Fitting a helical minibinder to a MoaD/ThiS family protein

A patch of oily side chains interspersed with charges poses an awkward chemical problem. A binder has to cover the hydrocarbon while leaving every nearby polar group with either a partner or access to water. The site considered here, on a MoaD/ThiS family protein from a Candidatus Bathyarchaeota archaeon, presents that mixture across strands, loops and helices.

The target sequence is: MTDISKEFGEDVVIDRTSENMKVKIRYLDRTMELFGLPTDQREETIHLSDKSLYRDILEKISEKFSQANKNKNIEEYHIFNDIVVFSKGRILETIKKKPIDHPEIVIAPLVAGG

The starting binder, 73 residues long, is: SNMSPEEKRELREAIRATIRNADREYREAVRDAPDYIRENPGDAEAVREDIREAGRLLRRLRRIKRSLERLLQ

Structure prediction before any mutation:
Amino acid sequence: MTDISKEFGEDVVIDRTSENMKVKIRYLDRTMELFGLPTDQREETIHLSDKSLYRDILEKISEKFSQANKNKNIEEYHIFNDIVVFSKGRILETIKKKPIDHPEIVIAPLVAGG
Amino acid sequence: SNMSPEEKRELREAIRATIRNADREYREAVRDAPDYIRENPGDAEAVREDIREAGRLLRRLRRIKRSLERLLQ
């Protein structure tokens, strides 16, 4: 019994890292363009595990930027010099070690778009 | 820019509130560190590094605030 439970239960339980938490991103100004998105796309939903921390949102944003710009030489570019990310009046960098308690975030520019 | 006046206010409020909170936490950590280290001498360098890290964060937040004020003007 325990061997069967361990074999199938662990496979089912391993899916605990499934991405069930929906995090809404609101793009201010033209920040969506940094991610290769149409300028009329002001919002997006990403998925993270229920155990995610705010740093995982920052990592996902960095991944999205890299994916959108993979054909460019941006090896040392740091997206967070050009944007700030905040949620409920808190800048995510300052709360990155905390569990996500408000899964709605805002991306705002730090530099003029144009 | 394409930001509404309300979005600009929201961003200004977020950075100002973040700096106030970070500044308070930094000052409390500096104030409380000597007694904590006296009671926990094995933690002294970790506490000092945490304070240095908090100071660097506060300086970065102030730079971000200046950038935002230029952008939102």

All structures here are predictions, and every outcome is computed from them, not measured.

The binder uses two helices and an N-terminal loop. The loop lies by target L28, D29 and P109, the first helix runs past target F86 and I91, and the second reaches target E93, T94 and L110. Each trial mutates the template, meaning the best design so far, and is compared with it. All mutations are in the binder.

What does M3Q do in the N-terminal loop? The modelled interface deteriorates sharply. Binder M3 rests against target L28, D29 and P109, whereas the glutamine variant cannot be placed on the target with confidence. Glutamine has a similar length but ends in a polar amide, which probably makes it a poor neighbour for leucine and proline. The template keeps M3.

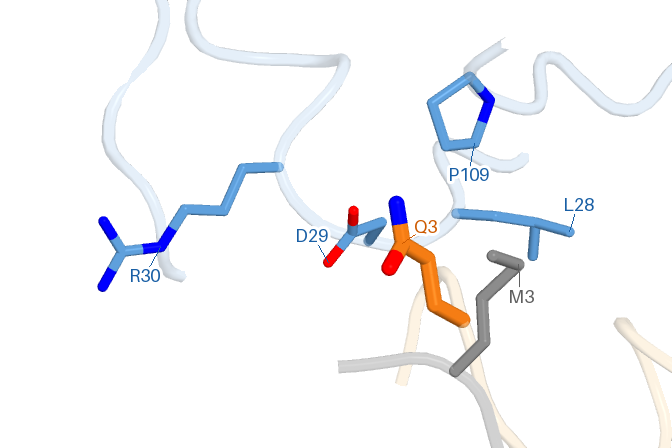
M3Q, with the variant laid onto the earlier pose, shows the old side chain in gray, the new one in orange and target L28, D29, R30 and P109 in blue. Each close-up shows one of several predicted models, with close polar atoms joined by dashes; the text goes by what most predictions agree on, which may be fewer bonds.

How about E28D, in the first helix? The modelled interface is essentially unchanged. Neither the glutamate nor the shorter aspartate keeps up a contact with the target, so there is apparently little to gain or lose. The mutation is not adopted.

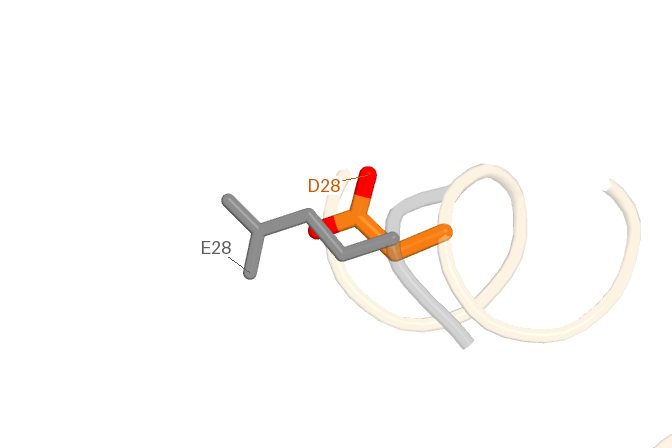
E28D is shown with no target residue close enough to be drawn.

What follows from M3K, back in the loop? A large deterioration in the modelled interface, and the mutation is dropped. Methionine's contacts with target L28, D29 and P109 again give way to an uncertain placement. Lysine could in principle pair with target D29, but the failure of both polar replacements suggests that the nonpolar surface matters more.

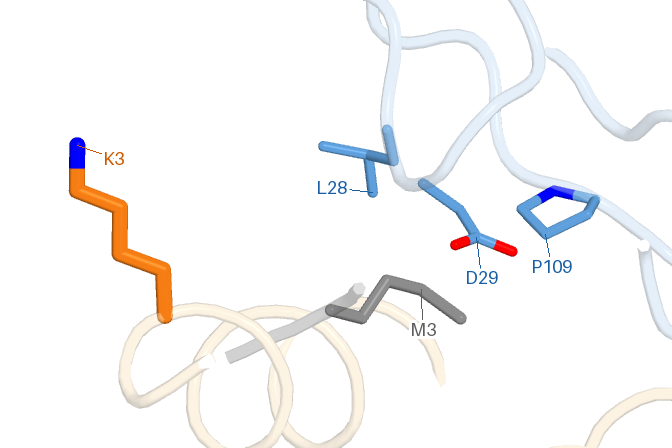
M3K is shown beside target L28, D29 and P109, with the variant laid onto the earlier pose.

What happens with T18F, in the first helix? The modelled interface deteriorates severely. Binder T18 touches target I91 and T94 and forms a hydrogen bond to the I91 backbone, while the phenylalanine variant has no dependable docking position. The ring is much larger and cannot make that bond, and either difference could be responsible. Threonine stays.

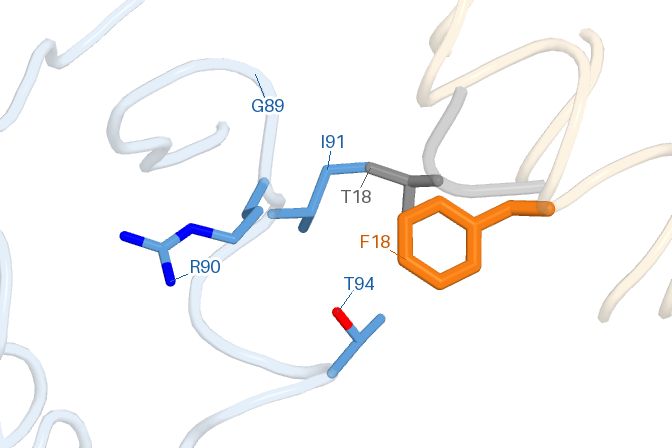
T18F is shown near target G89, R90, I91 and T94.

How does E10G fare, earlier in the same helix? The modelled interface deteriorates greatly, so it is discarded. Binder E10 forms a salt bridge with target R26 and leans on F86, and glycine does neither. The pose shifts: binder N2 trades its backbone hydrogen bond to target D29 for one to R26, binder M3 leaves target P109, and binder E7 leaves target L28. Glycine also tends to destabilize helices, which may add to the damage.

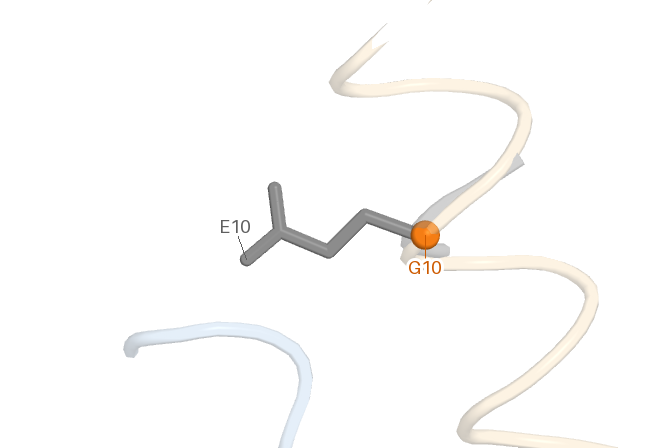
E10G is shown with the old binder laid onto the new pose and no target residue near enough to draw.

What comes of L57N, in the second helix? Here the modelled interface deteriorates by a wide margin. Binder L57 lies against target E93 and T94, but asparagine only grazes T94. Even polar residues have carbon surfaces to cover, and leucine probably covers these better than a small amide can. L57 remains.

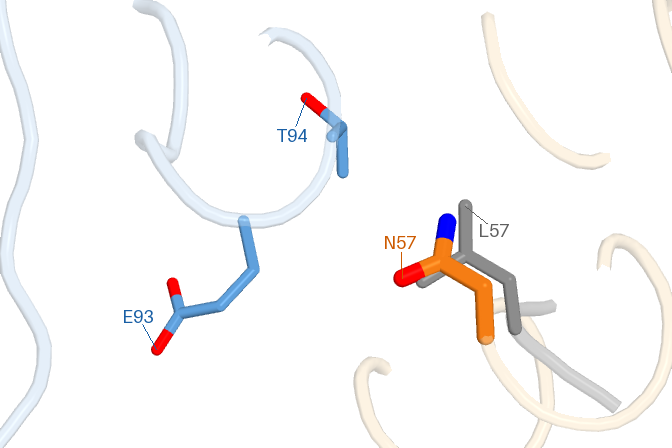
L57N is shown with target E93 and T94.

And I64D, further along that helix? The modelled interface deteriorates plainly, and the template is retained. Binder I64 only brushes target L110, while the aspartate makes fuller contact with it. More contact need not be favourable: a carboxylate pressed against leucine probably gives up water without gaining a polar partner.

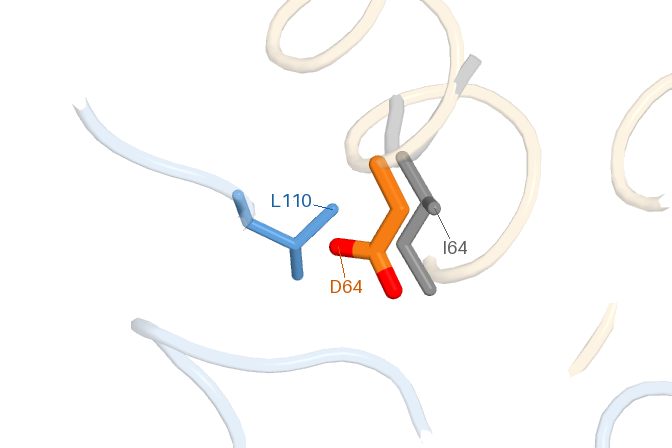
I64D is shown beside target L110.

What is the effect of E7Q, near the start of the first helix? It makes the modelled interface deteriorate heavily and is rejected. Both side chains touch target L28, so the contacts do not explain the result. Removing a negative charge near target R26 may weaken an electrostatic attraction, though that is only an inference.

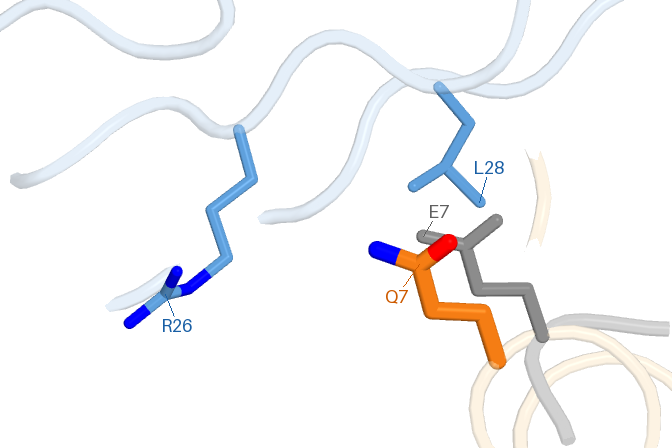
E7Q is shown with target R26 and L28.

What do A14D and L71M, one in each helix, do together? The modelled interface deteriorates a great deal, and neither is kept. Binder position 14 moves from target F86 and G89 to K88 and G89, and position 71 abandons target P109, L110 and A112 for L28. The pose shifts, costing binder N2 its backbone hydrogen bond to target D29, binder M3 its contact with target P109, and binder E7 its contact with target L28. A charge may be unwelcome beside target F86, but the two mutations' effects cannot be separated.

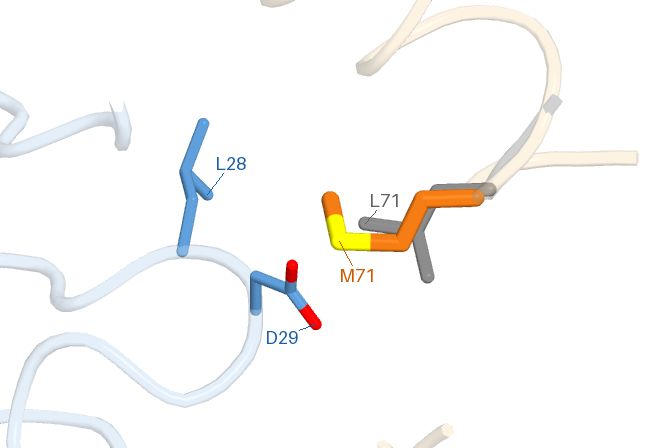
L71M is shown near target L28 and D29, with the old binder laid onto the new pose.

Where does N2Y, in the N-terminal loop, leave the design? The modelled interface holds about level. Tyrosine preserves the backbone hydrogen bond and contact with target D29, and it also reaches target R30. A bond made by the binder's backbone needs no particular side chain, which may explain the tolerance. The extra contact brings no clear benefit, and N2 stays.

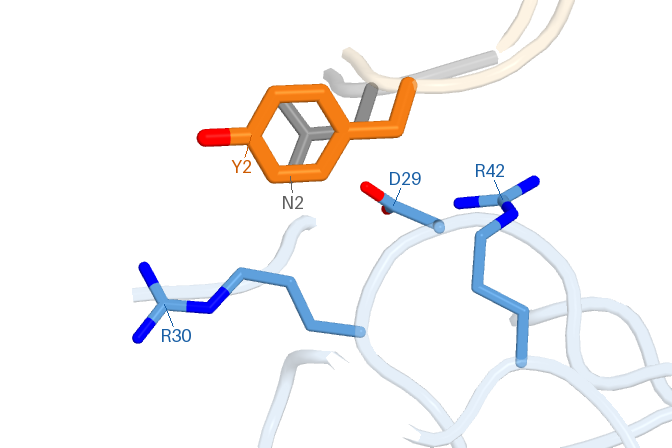
N2Y is shown with target D29, R30 and R42.

What does T18S do in the first helix? The modelled interface improves, and this variant becomes the template. Serine keeps the hydrogen bond to the backbone of target I91 and still touches that residue. It gives up target T94, and binder I15 loses contact with target I91. These losses do not explain the gain, although the hydroxyl may settle more easily without threonine's methyl group.

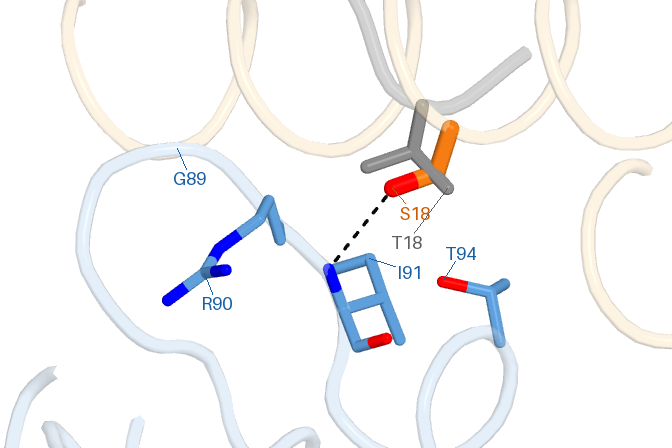
T18S is shown among target G89, R90, I91 and T94.

What happens when S18E is combined with L71V, near the C-terminus? The modelled interface improves, and both are carried forward. Where serine meets only target I91, glutamate lies along R90, I91 and T94, making a salt bridge to R90 and hydrogen bonds to T94 and the I91 backbone. That last bond is surprising for a carboxylate unless it accepts from the backbone NH. Binder V71 retains leucine's contacts with target P109, L110 and A112 and adds V111.

Elsewhere, binder I15 regains target I91, and binder N2 now bonds to the backbone of target D29 instead of bonding through its own backbone. Binder L57 and L61 lose target T94 and I91, respectively. The glutamate's polar network is an appealing explanation, but neither mutation is tested alone.

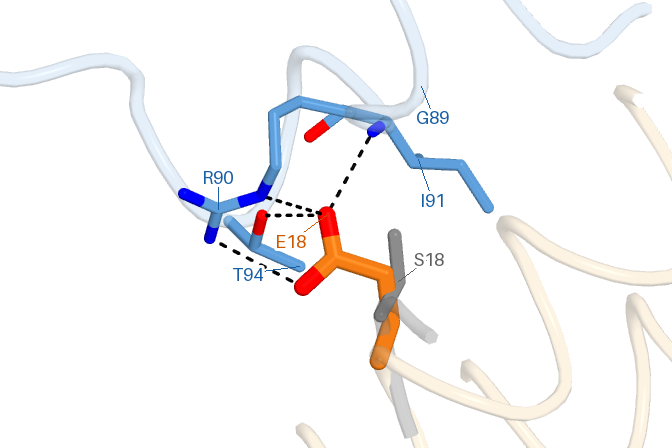
S18E is shown among target G89, R90, I91 and T94.

How does the design respond to N21D, in the first helix? The modelled interface stays much as it is. Neither asparagine nor aspartate has a lasting target contact, and although binder L57 recovers its contact with target T94, no clear advantage follows. The template is left alone.

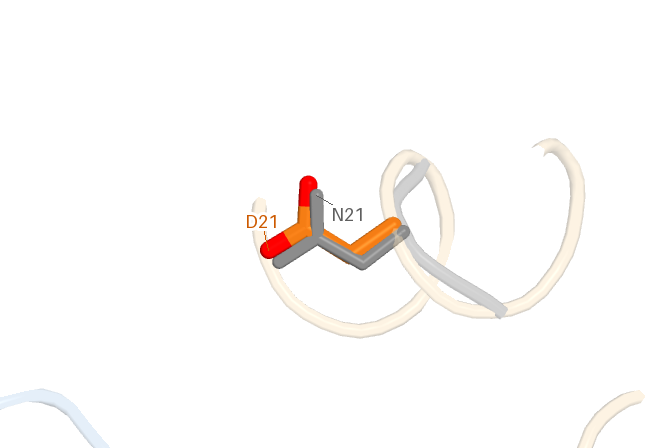
N21D is shown with no target residue within drawing range.

What about R66K, in the second helix? There is no appreciable change in the modelled interface. Both side chains are positive, and neither engages the target steadily. Binder N2 loses its hydrogen bond to the backbone of target D29 at no evident cost, hinting that this bond is dispensable. R66 is retained.

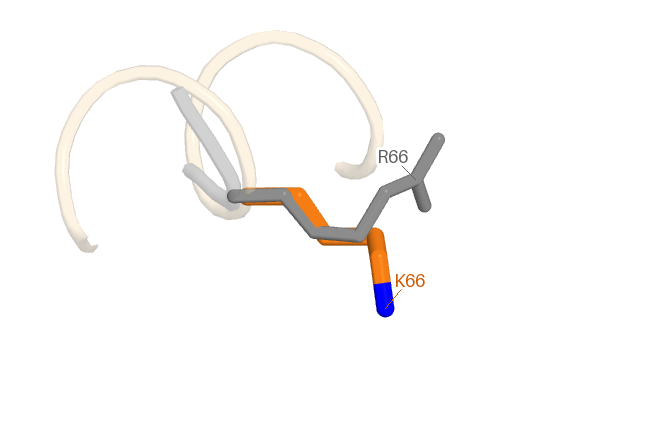
R66K is shown without target residues, as none lies close enough.

What does A14I bring to the first helix? The modelled interface improves, and the mutation joins the template. In the preceding template, alanine touches only target G89, whereas isoleucine spans F86, G89 and R90. Binder N2 also regains its backbone hydrogen bond to target D29. The larger hydrocarbon probably fills space between the aromatic ring and the neighbouring loop, where glycine's lack of a side chain leaves room.

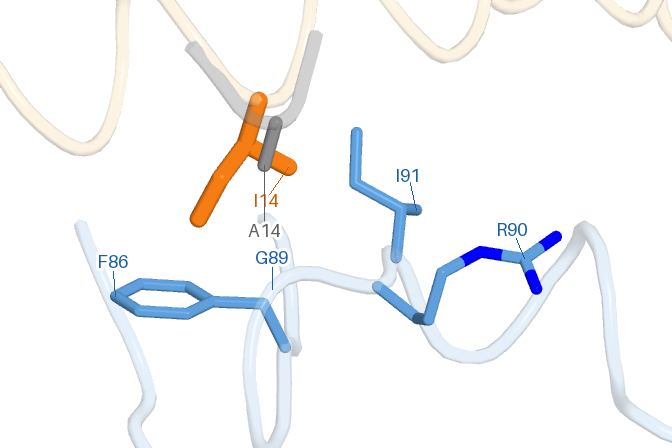
A14I is shown with target F86, G89, R90 and I91.

How do E18V and S67I fare as a pair? The modelled interface deteriorates drastically, and both are discarded. In the template, binder E18 makes polar bonds with target R90, I91 and T94, and binder S67 touches target L110. The variant has no reliable placement. Valine's side chain can make none of those bonds, a plausible cause given the phenylalanine result, but S67I may contribute too.

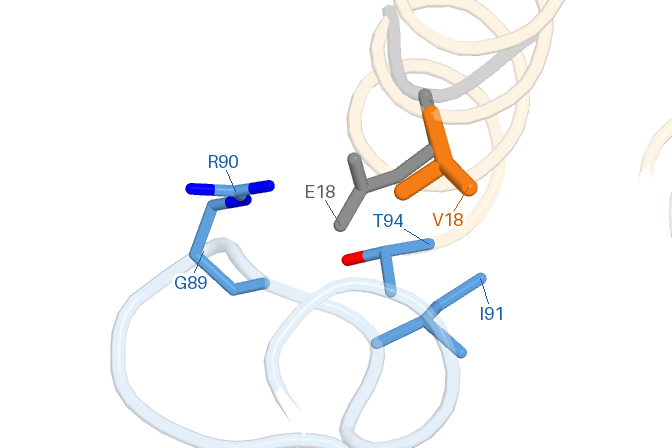
E18V is shown near target G89, R90, I91 and T94, with the variant laid onto the earlier pose.

What does N21D do now that the template carries I14? Once again, the modelled interface barely moves. Position 21 has no steady partner on the target with either side chain, so the added charge seems to matter little. Asparagine stays.

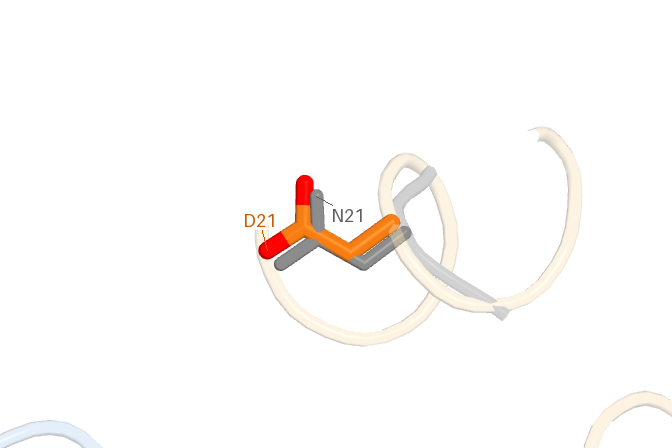
N21D is shown in the updated template, with no target residue near enough to draw.

What results from S67K, in the second helix? The modelled interface is about the same, so the mutation is not taken up. Lysine keeps serine's contact with target L110 and adds a hydrogen bond to the backbone of target N81. The cost of pinning down a long, flexible side chain may offset that bond.

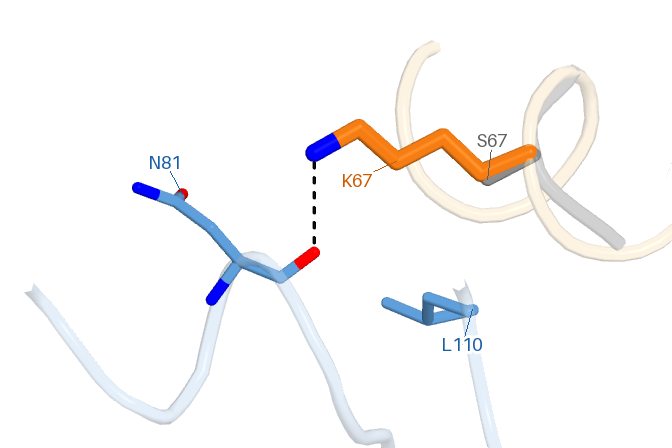
S67K is shown with target N81 and L110.

The best design overall carries A14I, T18E and L71V. Its modelled interface is confidently predicted and greatly improved over the start.

Its sequence is: SNMSPEEKRELREIIRAEIRNADREYREAVRDAPDYIRENPGDAEAVREDIREAGRLLRRLRRIKRSLERVLQ

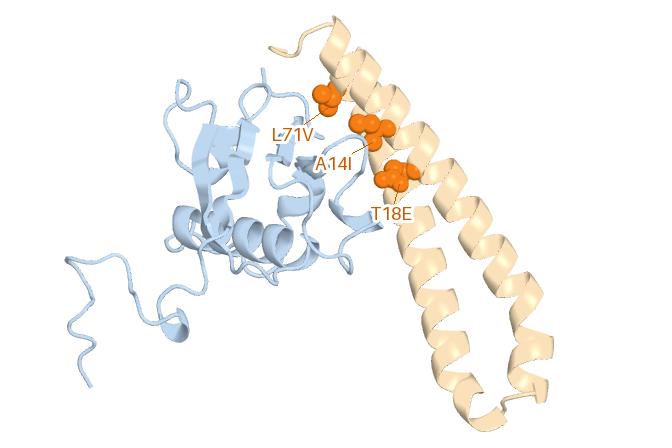
The whole final complex shows the target in pale blue, the binder in pale orange and the side chains that differ from the start as orange spheres.

For this target, the predictions favor nonpolar coverage with well-placed polar partners. Binder M3 covers target L28 and P109, binder L11 and I14 meet target F86, and binder I15 and L61 meet target I91. Binder L57 lies over target E93 and T94, while binder I64, L68 and V71 gather around target L110. At binder position 18, they favor a side chain that can hydrogen bond to the backbone of target I91, with glutamate also reaching R90 and T94. Acidic residues are preferred at binder positions 7 and 10, and in the final model it is E7 that pairs with target R26. Binder E53 and R60 form salt bridges with target K97 and E93, though neither position is varied here.

The predictions argue against polar replacements at binder positions 3, 57 and 64, against glycine at 10 and against nonpolar side chains at 18, with the evidence on valine clouded by a second mutation. Binder positions 2, 21, 28, 66 and 67 each tolerate a polar substitution, but an extra contact alone does not promise stronger predicted binding.